# Substitutions in a Nanobody Directed at a Sel1 Repeat Protein

The target was a Sel1 repeat family protein from Prevotellaceae, or possibly one domain of it. Its binding site lay mostly on helices and mixed aromatic and aliphatic side chains with charged and polar ones.

Target sequence: MKNLWRTFFGFSDNGADETFAQALERAKHLLEINNYEDACRVLKYAEKYGNAEGMYQYGWCCWRGTGVVEDAVKAVRLWQKAASMGYQPAIRRCESIKDFIASIQ

Starting nanobody sequence: EVQLVESGGGLVQPGGSLRLSCAASDYTSDIVFTGWYRQAPGKGREFVAAILSSGSTYYADSVKGRFTISRDNSKNTVYLQMNSLRAEDTAVYYCAALLRDDIDSMYWGQGTQVTVSS

Co-folded model of the target and the binder:
């Protein structure tokens, strides 16, 4: 998994391959400065790398249509997956919108 | 906060048709979801149909093929066309909406009565 990030995101400062967790921290900063396109270039791989926080963040991008075309169904699927992995913010998100989730099943 | 006003309810014979309207106003962000729910006396609230901002539609199995949900963006209005009405469709029909920037709150109209009776 580390070598995939070298291809997409370059080297760390010490020349070692970047992990997805390191790339995720950069993506979160990119979100803070409204660089949604570059953030989503990282976040779209969160599910492939099994990163629940990344899936949660990408779900918000899909919900808002920031850096990607808006897709509320995909946002729910990403949040449900993150919740199934025990990620507490996603669990709370799914509970807060449970009537919406039920309507689109 | 968003205001939802349902209209179009009434008394109709079995096999008849009605069209419900849900007009939205005073919203501060995009409406992601507009749904129709119904509640018969002594029963819980039941999902009927929904339309997403994407245009995707969803229906309860009990109404598929008989009900059609649609949206007129120029009027911020969602319609529920109800055909082949049956006695079991008798209920108060509620419109509900979910806003993009207020994801934690489902907003509800006050309801419109649909009565299917011979």

Residues are numbered sequentially along each chain, not by an antibody scheme. All structures were predicted, and every binding outcome was computed from them rather than measured. Each candidate was made from the best design so far, called the parent, and compared with it.

## I103P

The first candidate carried I103P in CDR3, where the isoleucine had rested against the target's W60, W63, W79, R93 and I97. The substitution was expected to weaken binding greatly, and the starting design remained the parent.

Proline touched only W60 and R93 of the target, with a backbone hydrogen bond to the latter. Besides offering less reach, proline restricts the backbone, which may have been poorly tolerated at this point in the loop.

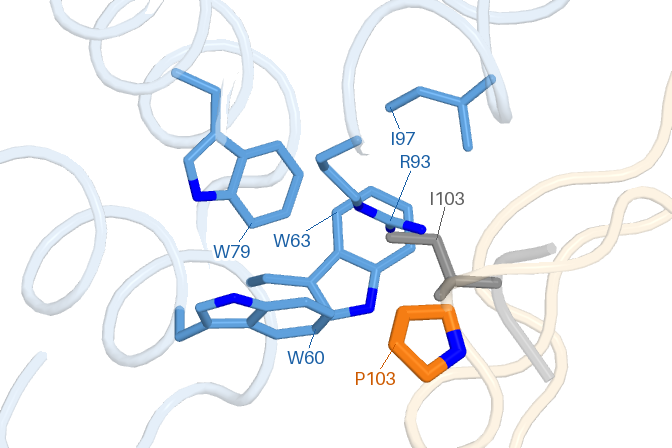
I103P is shown with the old side chain in gray, the new one in orange, and target residues W60, W63, W79, R93 and I97 in blue. These views use one predicted model apiece and draw its polar contacts as dashes; only those that persist from model to model count as bonds in the text.

## F33Y

F33Y added a hydroxyl to a CDR1 ring that lay against the target's F100 and S103. The variant's predicted grip on the target was tighter than before, and it became the parent.

Tyrosine kept both contacts and formed a hydrogen bond to the target's S103. The likely benefit was a polar partner for the serine at no cost in aromatic packing.

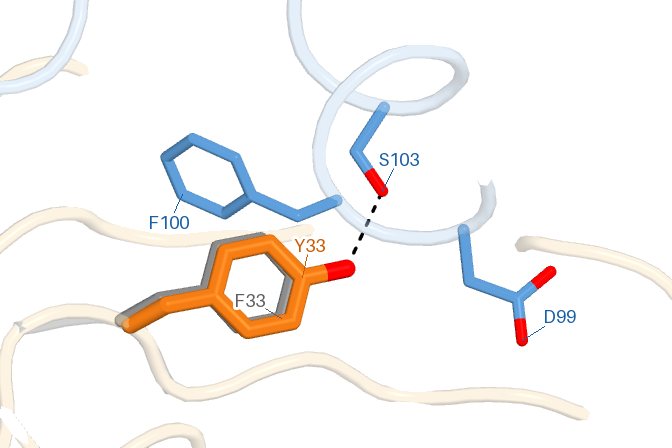
F33Y is shown beside target residues D99, F100 and S103.

## V32I and L52E

V32I enlarged a CDR1 valine that touched the target's W63, while L52E replaced a CDR2 leucine lying against the target's F100 and I104. With both in place, the binder appeared in the model to fall far short of the parent, which was retained.

No reliable binding arrangement emerged. A carboxylate facing two nonpolar side chains was a plausible cause, although the effect of V32I could not be separated from it.

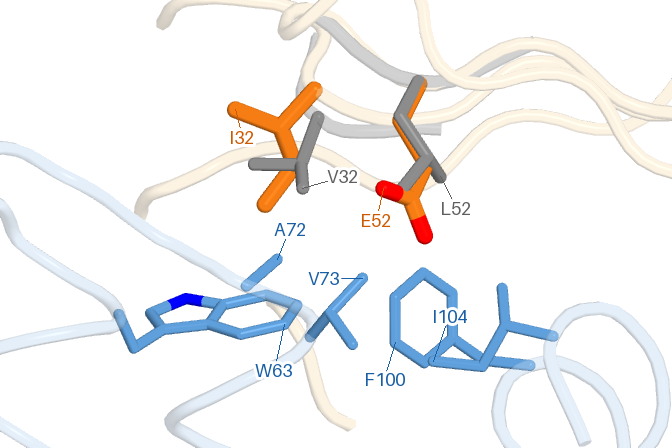
The V32I and L52E variant is laid onto the parent's pose near target residues W63, A72, V73, F100 and I104.

## Y33D

Y33D put aspartate in place of the tyrosine that packed against the target's F100 and S103 and hydrogen-bonded to that serine. Per the model, it probably impaired recognition severely, and it was discarded.

The binder could not be placed with confidence. Aspartate presumably lacked the reach and flat surface of the ring, and it would have brought a charge close to the target's F100.

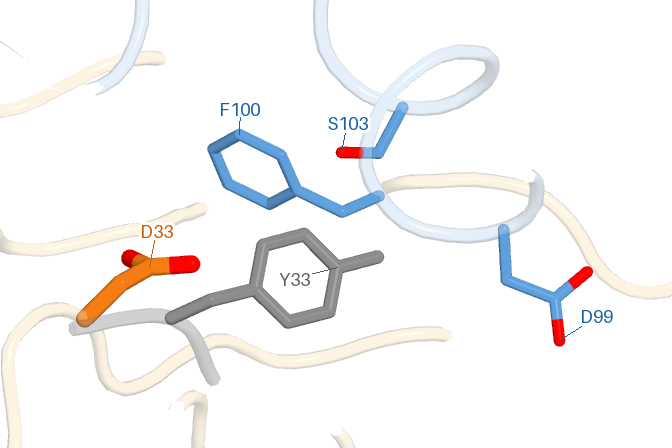
Y33D is shown with target residues D99, F100 and S103.

## Y33F and A50V

Y33F removed the hydroxyl bonded to the target's S103, and A50V enlarged a CDR2 alanine that had no consistent target contact. Binding was expected to decrease sharply relative to the parent, so neither was kept.

Phenylalanine touched only the target's F100. Valine now met the target's S103, and the binder's L52 lost contact with the target's I104. Giving up the hydrogen bond probably cost something, and the valine may also have crowded the serine, but their shares were unresolved.

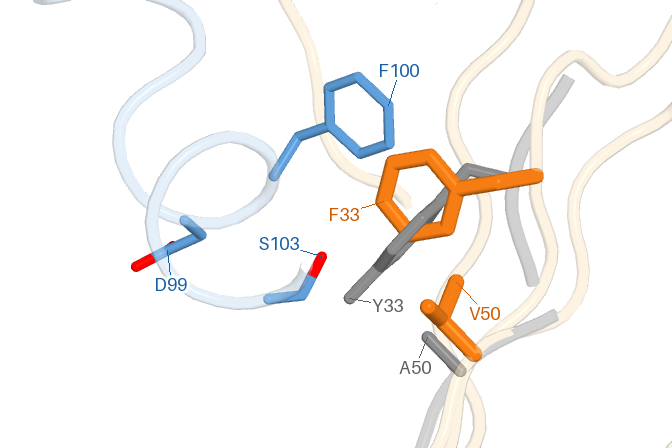
Y33F and A50V are shown near target residues D99, F100 and S103.

## Y33H

Y33H offered a smaller, more polar ring where tyrosine met the target's F100 and S103. It was expected to weaken binding markedly, and the parent stood.

Histidine still touched the target's F100 and hydrogen-bonded to its S103, but no longer packed against the serine. The binder's I103 also lost the target's W63, W79 and I97, while Y37 and L98 of the binder gained contacts. The hydrogen bond alone evidently did not suffice, suggesting that the size and character of the ring mattered too.

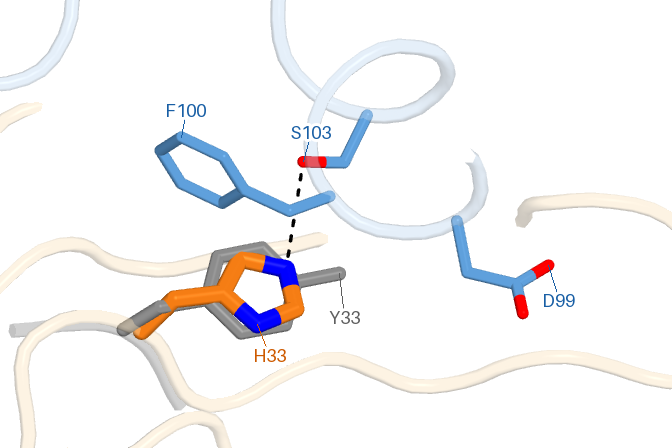
Y33H is shown alongside target residues D99, F100 and S103.

## I103N and S105P

Two CDR3 substitutions came together. I103N replaced the isoleucine touching the target's W60, W63, W79, R93 and I97, and S105P replaced a serine without a lasting contact. The variant's modelled grip was tighter than before, and both were carried forward.

Asparagine packed only against the target's W60, and proline grazed its S96. The binder's Y37 gained packing and a backbone-directed hydrogen bond at the target's D99, and the binder's L98 reached the target's I97. Other contacts disappeared, including a salt bridge from the binder's D104 to the target's R93.

These exchanges did not clearly explain the gain. Proline may have steadied the loop, but neither substitution was tested alone.

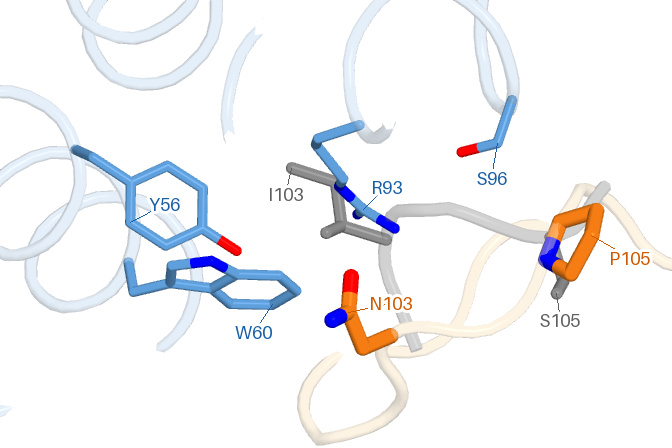
I103N and S105P are shown with the old binder laid onto the new pose, near target residues Y56, W60, R93 and S96.

## L98I

L98I moved the branch point of a CDR3 leucine that lay against the target's W63, I97 and F100. With it in place, the binder was predicted to underperform the parent, and leucine stayed.

Isoleucine touched the same residues. However, the binder's D104 lost its backbone hydrogen bond to the target's R93, and the binder's M106 left the target's F100. Branching nearer the backbone may have disturbed the rest of the loop.

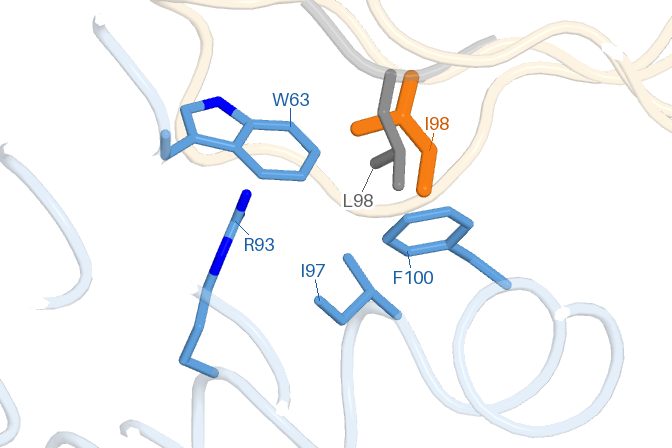
L98I is shown among target residues W63, R93, I97 and F100.

## N103I and M106Q

N103I restored isoleucine where asparagine touched the target's W60, and M106Q replaced a CDR3 methionine resting on the target's D99 and F100. Per the model, the pair probably impaired recognition substantially, and it was set aside.

Isoleucine touched only the target's W60, without recovering its original spread of contacts. Glutamine merely brushed the target's S96, D99 and F100, and the binder's D104 again lost its bond to the target's R93. A polar amide may have covered the phenylalanine less well than methionine, though either substitution could have contributed.

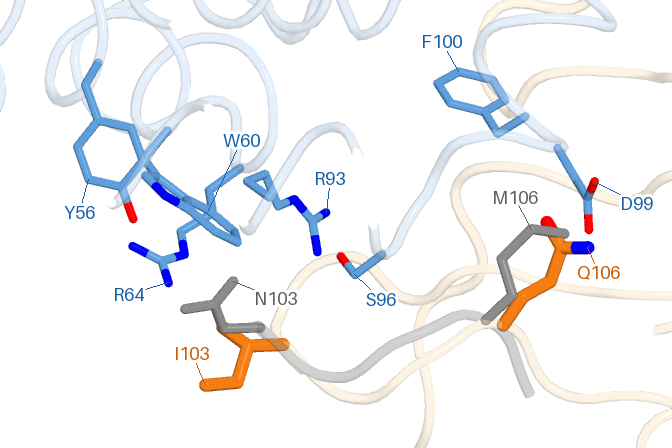
N103I and M106Q are shown with target residues Y56, W60, R64, R93, S96, D99 and F100.

## Y58Q and L98Q

Y58Q replaced a CDR2 tyrosine touching the target's I104, and L98Q replaced the leucine against the target's W63, I97 and F100. Binding was expected to fall steeply, leaving the parent unchanged.

The prediction yielded no trustworthy complex. Both substitutions set polar amides against nonpolar surfaces, a likely mismatch that could not be assigned to either alone.

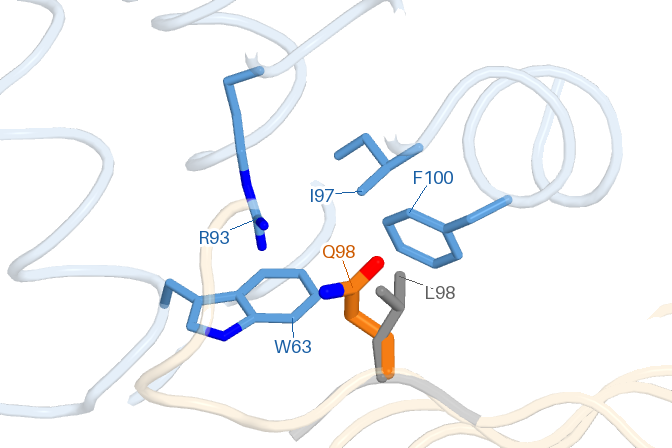
L98Q is shown with the variant laid onto the parent's pose, near target residues W63, R93, I97 and F100.

## V32E and R100S

V32E changed the valine beside the target's W63. R100S removed a CDR3 arginine that hydrogen-bonded to the backbone of the target's W63, packed against its R64 and formed a salt bridge with its E70. Together they were expected to weaken binding greatly and were not adopted.

The binder shifted. Glutamate formed a salt bridge with the target's R64 and also contacted W60 and W63, while serine made only glancing contacts. Hydrogen bonds from the binder's Y33, Y37 and S53 vanished. The arginine may have helped fix the binder's orientation, although the glutamate could also have drawn it away.

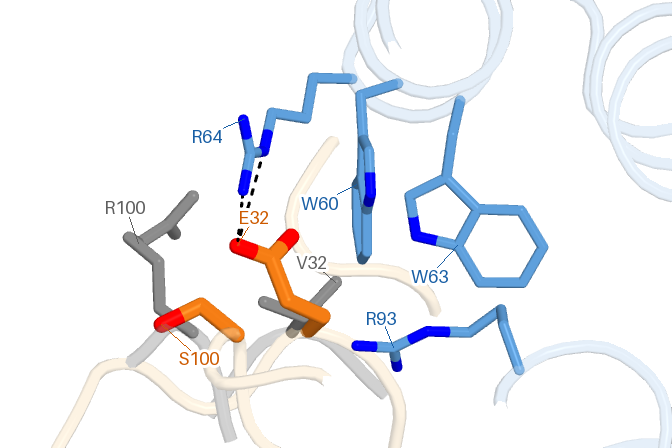
V32E and R100S are shown with the old binder laid onto the new pose, near target residues W60, W63, R64 and R93.

## Y58F and R100E

Y58F removed the hydroxyl from the ring touching the target's I104, while R100E reversed the charge paired with the target's E70. The variant's predicted grip was far looser than before, and the parent was kept.

The binder again moved, losing the Y33 and Y37 hydrogen bonds. Phenylalanine met the target's A72, F100 and I104, and glutamate paired with the target's R64. Both candidates lacking the binder's R100 had thus shifted, consistent with an anchoring role, although each carried a second substitution.

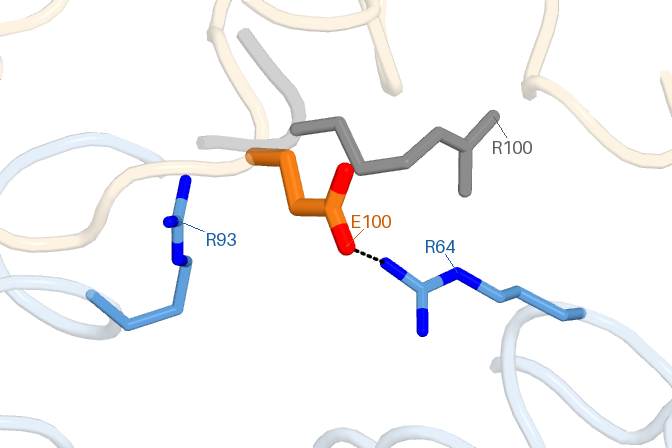
R100E is shown with the old binder laid onto the new pose, beside target residues R64 and R93.

## N103Y and P105Q

N103Y enlarged the residue touching the target's W60, and P105Q replaced the proline that skimmed the target's S96. With these in place, the binder appeared in the model to underperform the parent, and both were dropped.

Tyrosine packed against the target's W60 and R64 and hydrogen-bonded to R64, whereas glutamine found no stable partner. The binder's D104 lost its backbone bond to the target's R93. A change in loop shape, from either substitution, may have outweighed the added contacts.

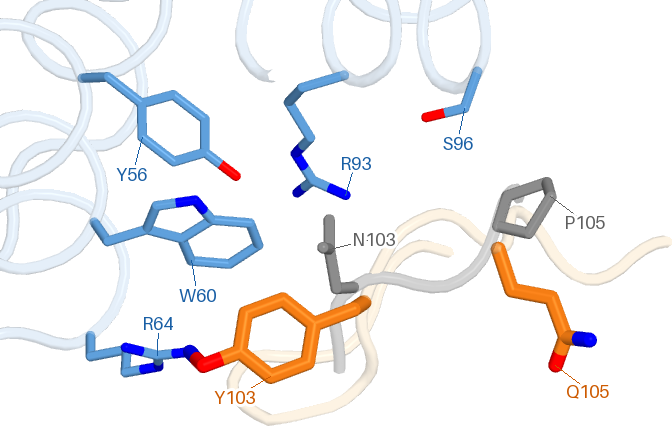
N103Y and P105Q are shown near target residues Y56, W60, R64, R93 and S96.

## D101W

D101W replaced a CDR3 aspartate that formed a salt bridge with the target's R64. Per the model, it probably enhanced recognition, and the candidate became the parent.

Tryptophan packed against the target's R64 and T66, and its backbone hydrogen-bonded to R64. The binder's R100 gained hydrogen bonds to R64 while losing one to the target's W63, and the binder's L52 reached the target's A72. A broad indole can lie along an arginine side chain, and this packing, with the new hydrogen bonds, plausibly more than repaid the lost charge pair.

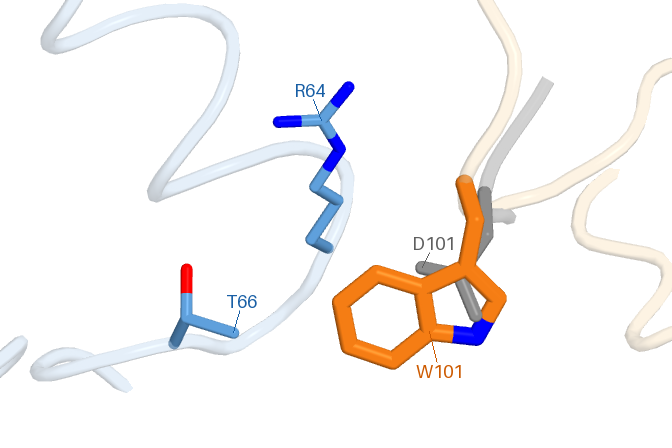
D101W is shown beside target residues R64 and T66.

## Y33L and L98V

Y33L removed the ring that touched the target's F100 and bonded to its S103, and L98V shortened the leucine against the target's W63, I97 and F100. Binding was expected to decrease greatly relative to the parent, which remained in place.

Leucine kept the contact with the target's F100 but could not form the hydrogen bond, and valine no longer reached F100. The binder's N103 also lost a hydrogen bond to the target's R93. Both smaller side chains probably fitted less well, in unknown proportion.

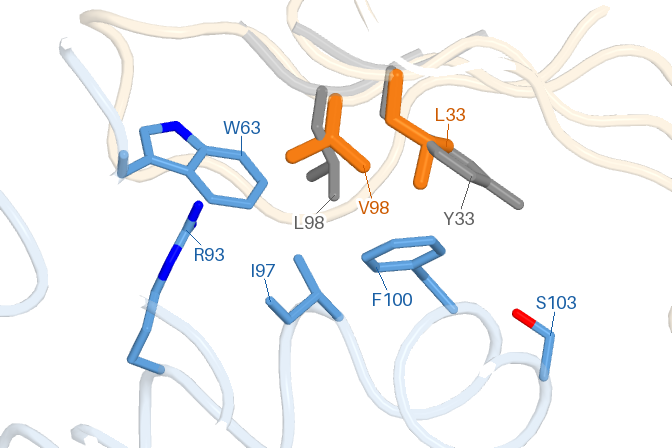
Y33L and L98V are shown with target residues W63, R93, I97, F100 and S103.

## W101E and D102P

W101E replaced the tryptophan lying on the target's R64 and T66, and D102P replaced a CDR3 aspartate in light contact with the target's W60 and R93. The pair was expected to weaken binding severely and was not retained.

Glutamate formed a salt bridge with the target's R64 but missed T66, and proline only brushed W60. The binder's R100 lost its hydrogen bonds to R64. This agreed with a preference for aromatic packing over charge pairing here, though proline might also have distorted the loop.

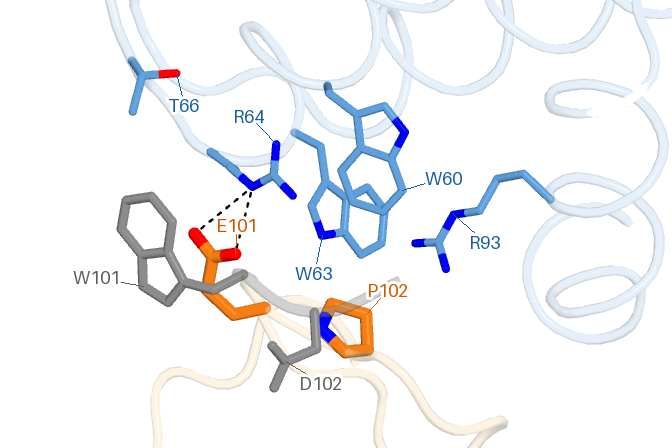
W101E and D102P are shown near target residues W60, W63, R64, T66 and R93.

## The resulting design

The best design carried F33Y, D101W, I103N and S105P. Its interface was modelled with confidence, and it was predicted to bind far better than the starting nanobody.

Final sequence: EVQLVESGGGLVQPGGSLRLSCAASDYTSDIVYTGWYRQAPGKGREFVAAILSSGSTYYADSVKGRFTISRDNSKNTVYLQMNSLRAEDTAVYYCAALLRWDNDPMYWGQGTQVTVSS

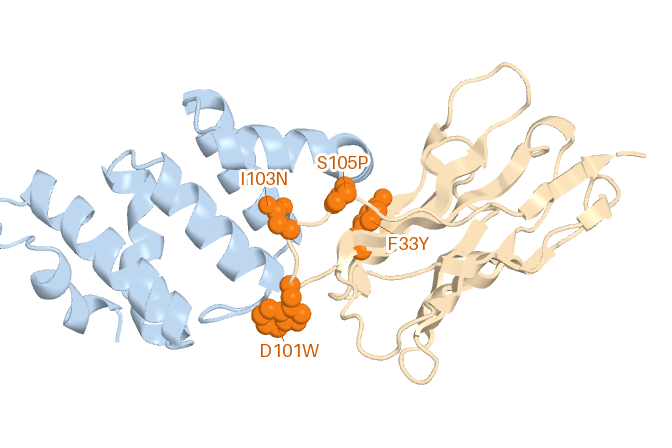
The whole final complex is shown with the target in pale blue, the binder in pale orange, and side chains that differ from the start as orange spheres.

## What the target asked of a binder

The predictions favored nonpolar cover for the target's W63, I97, F100 and I104, supplied by the binder's V32, Y33, L52, Y58, L98 and M106. Two of these preferences rested on single substitutions. Binder position 33 did best with tyrosine, which joined ring packing to a hydrogen bond with the target's S103, and position 98 preferred leucine to isoleucine.

Along CDR3, they favored tryptophan over aspartate at 101, against the target's R64 and T66. Less directly, they supported arginine at 100, paired with the target's E70, and the combination of asparagine at 103 with proline at 105. The binder's framework completed the interface, with Y37, R45 and W108 around the target's D99.

The predictions disfavored smaller side chains at binder position 33 and proline at 103. Candidates that put charges or amides against the nonpolar surface, or removed the binder's R100, also fared poorly, though always with a second substitution present. A salt bridge to the target's R64 never compensated for such changes, and added contacts were no guarantee of better predicted binding.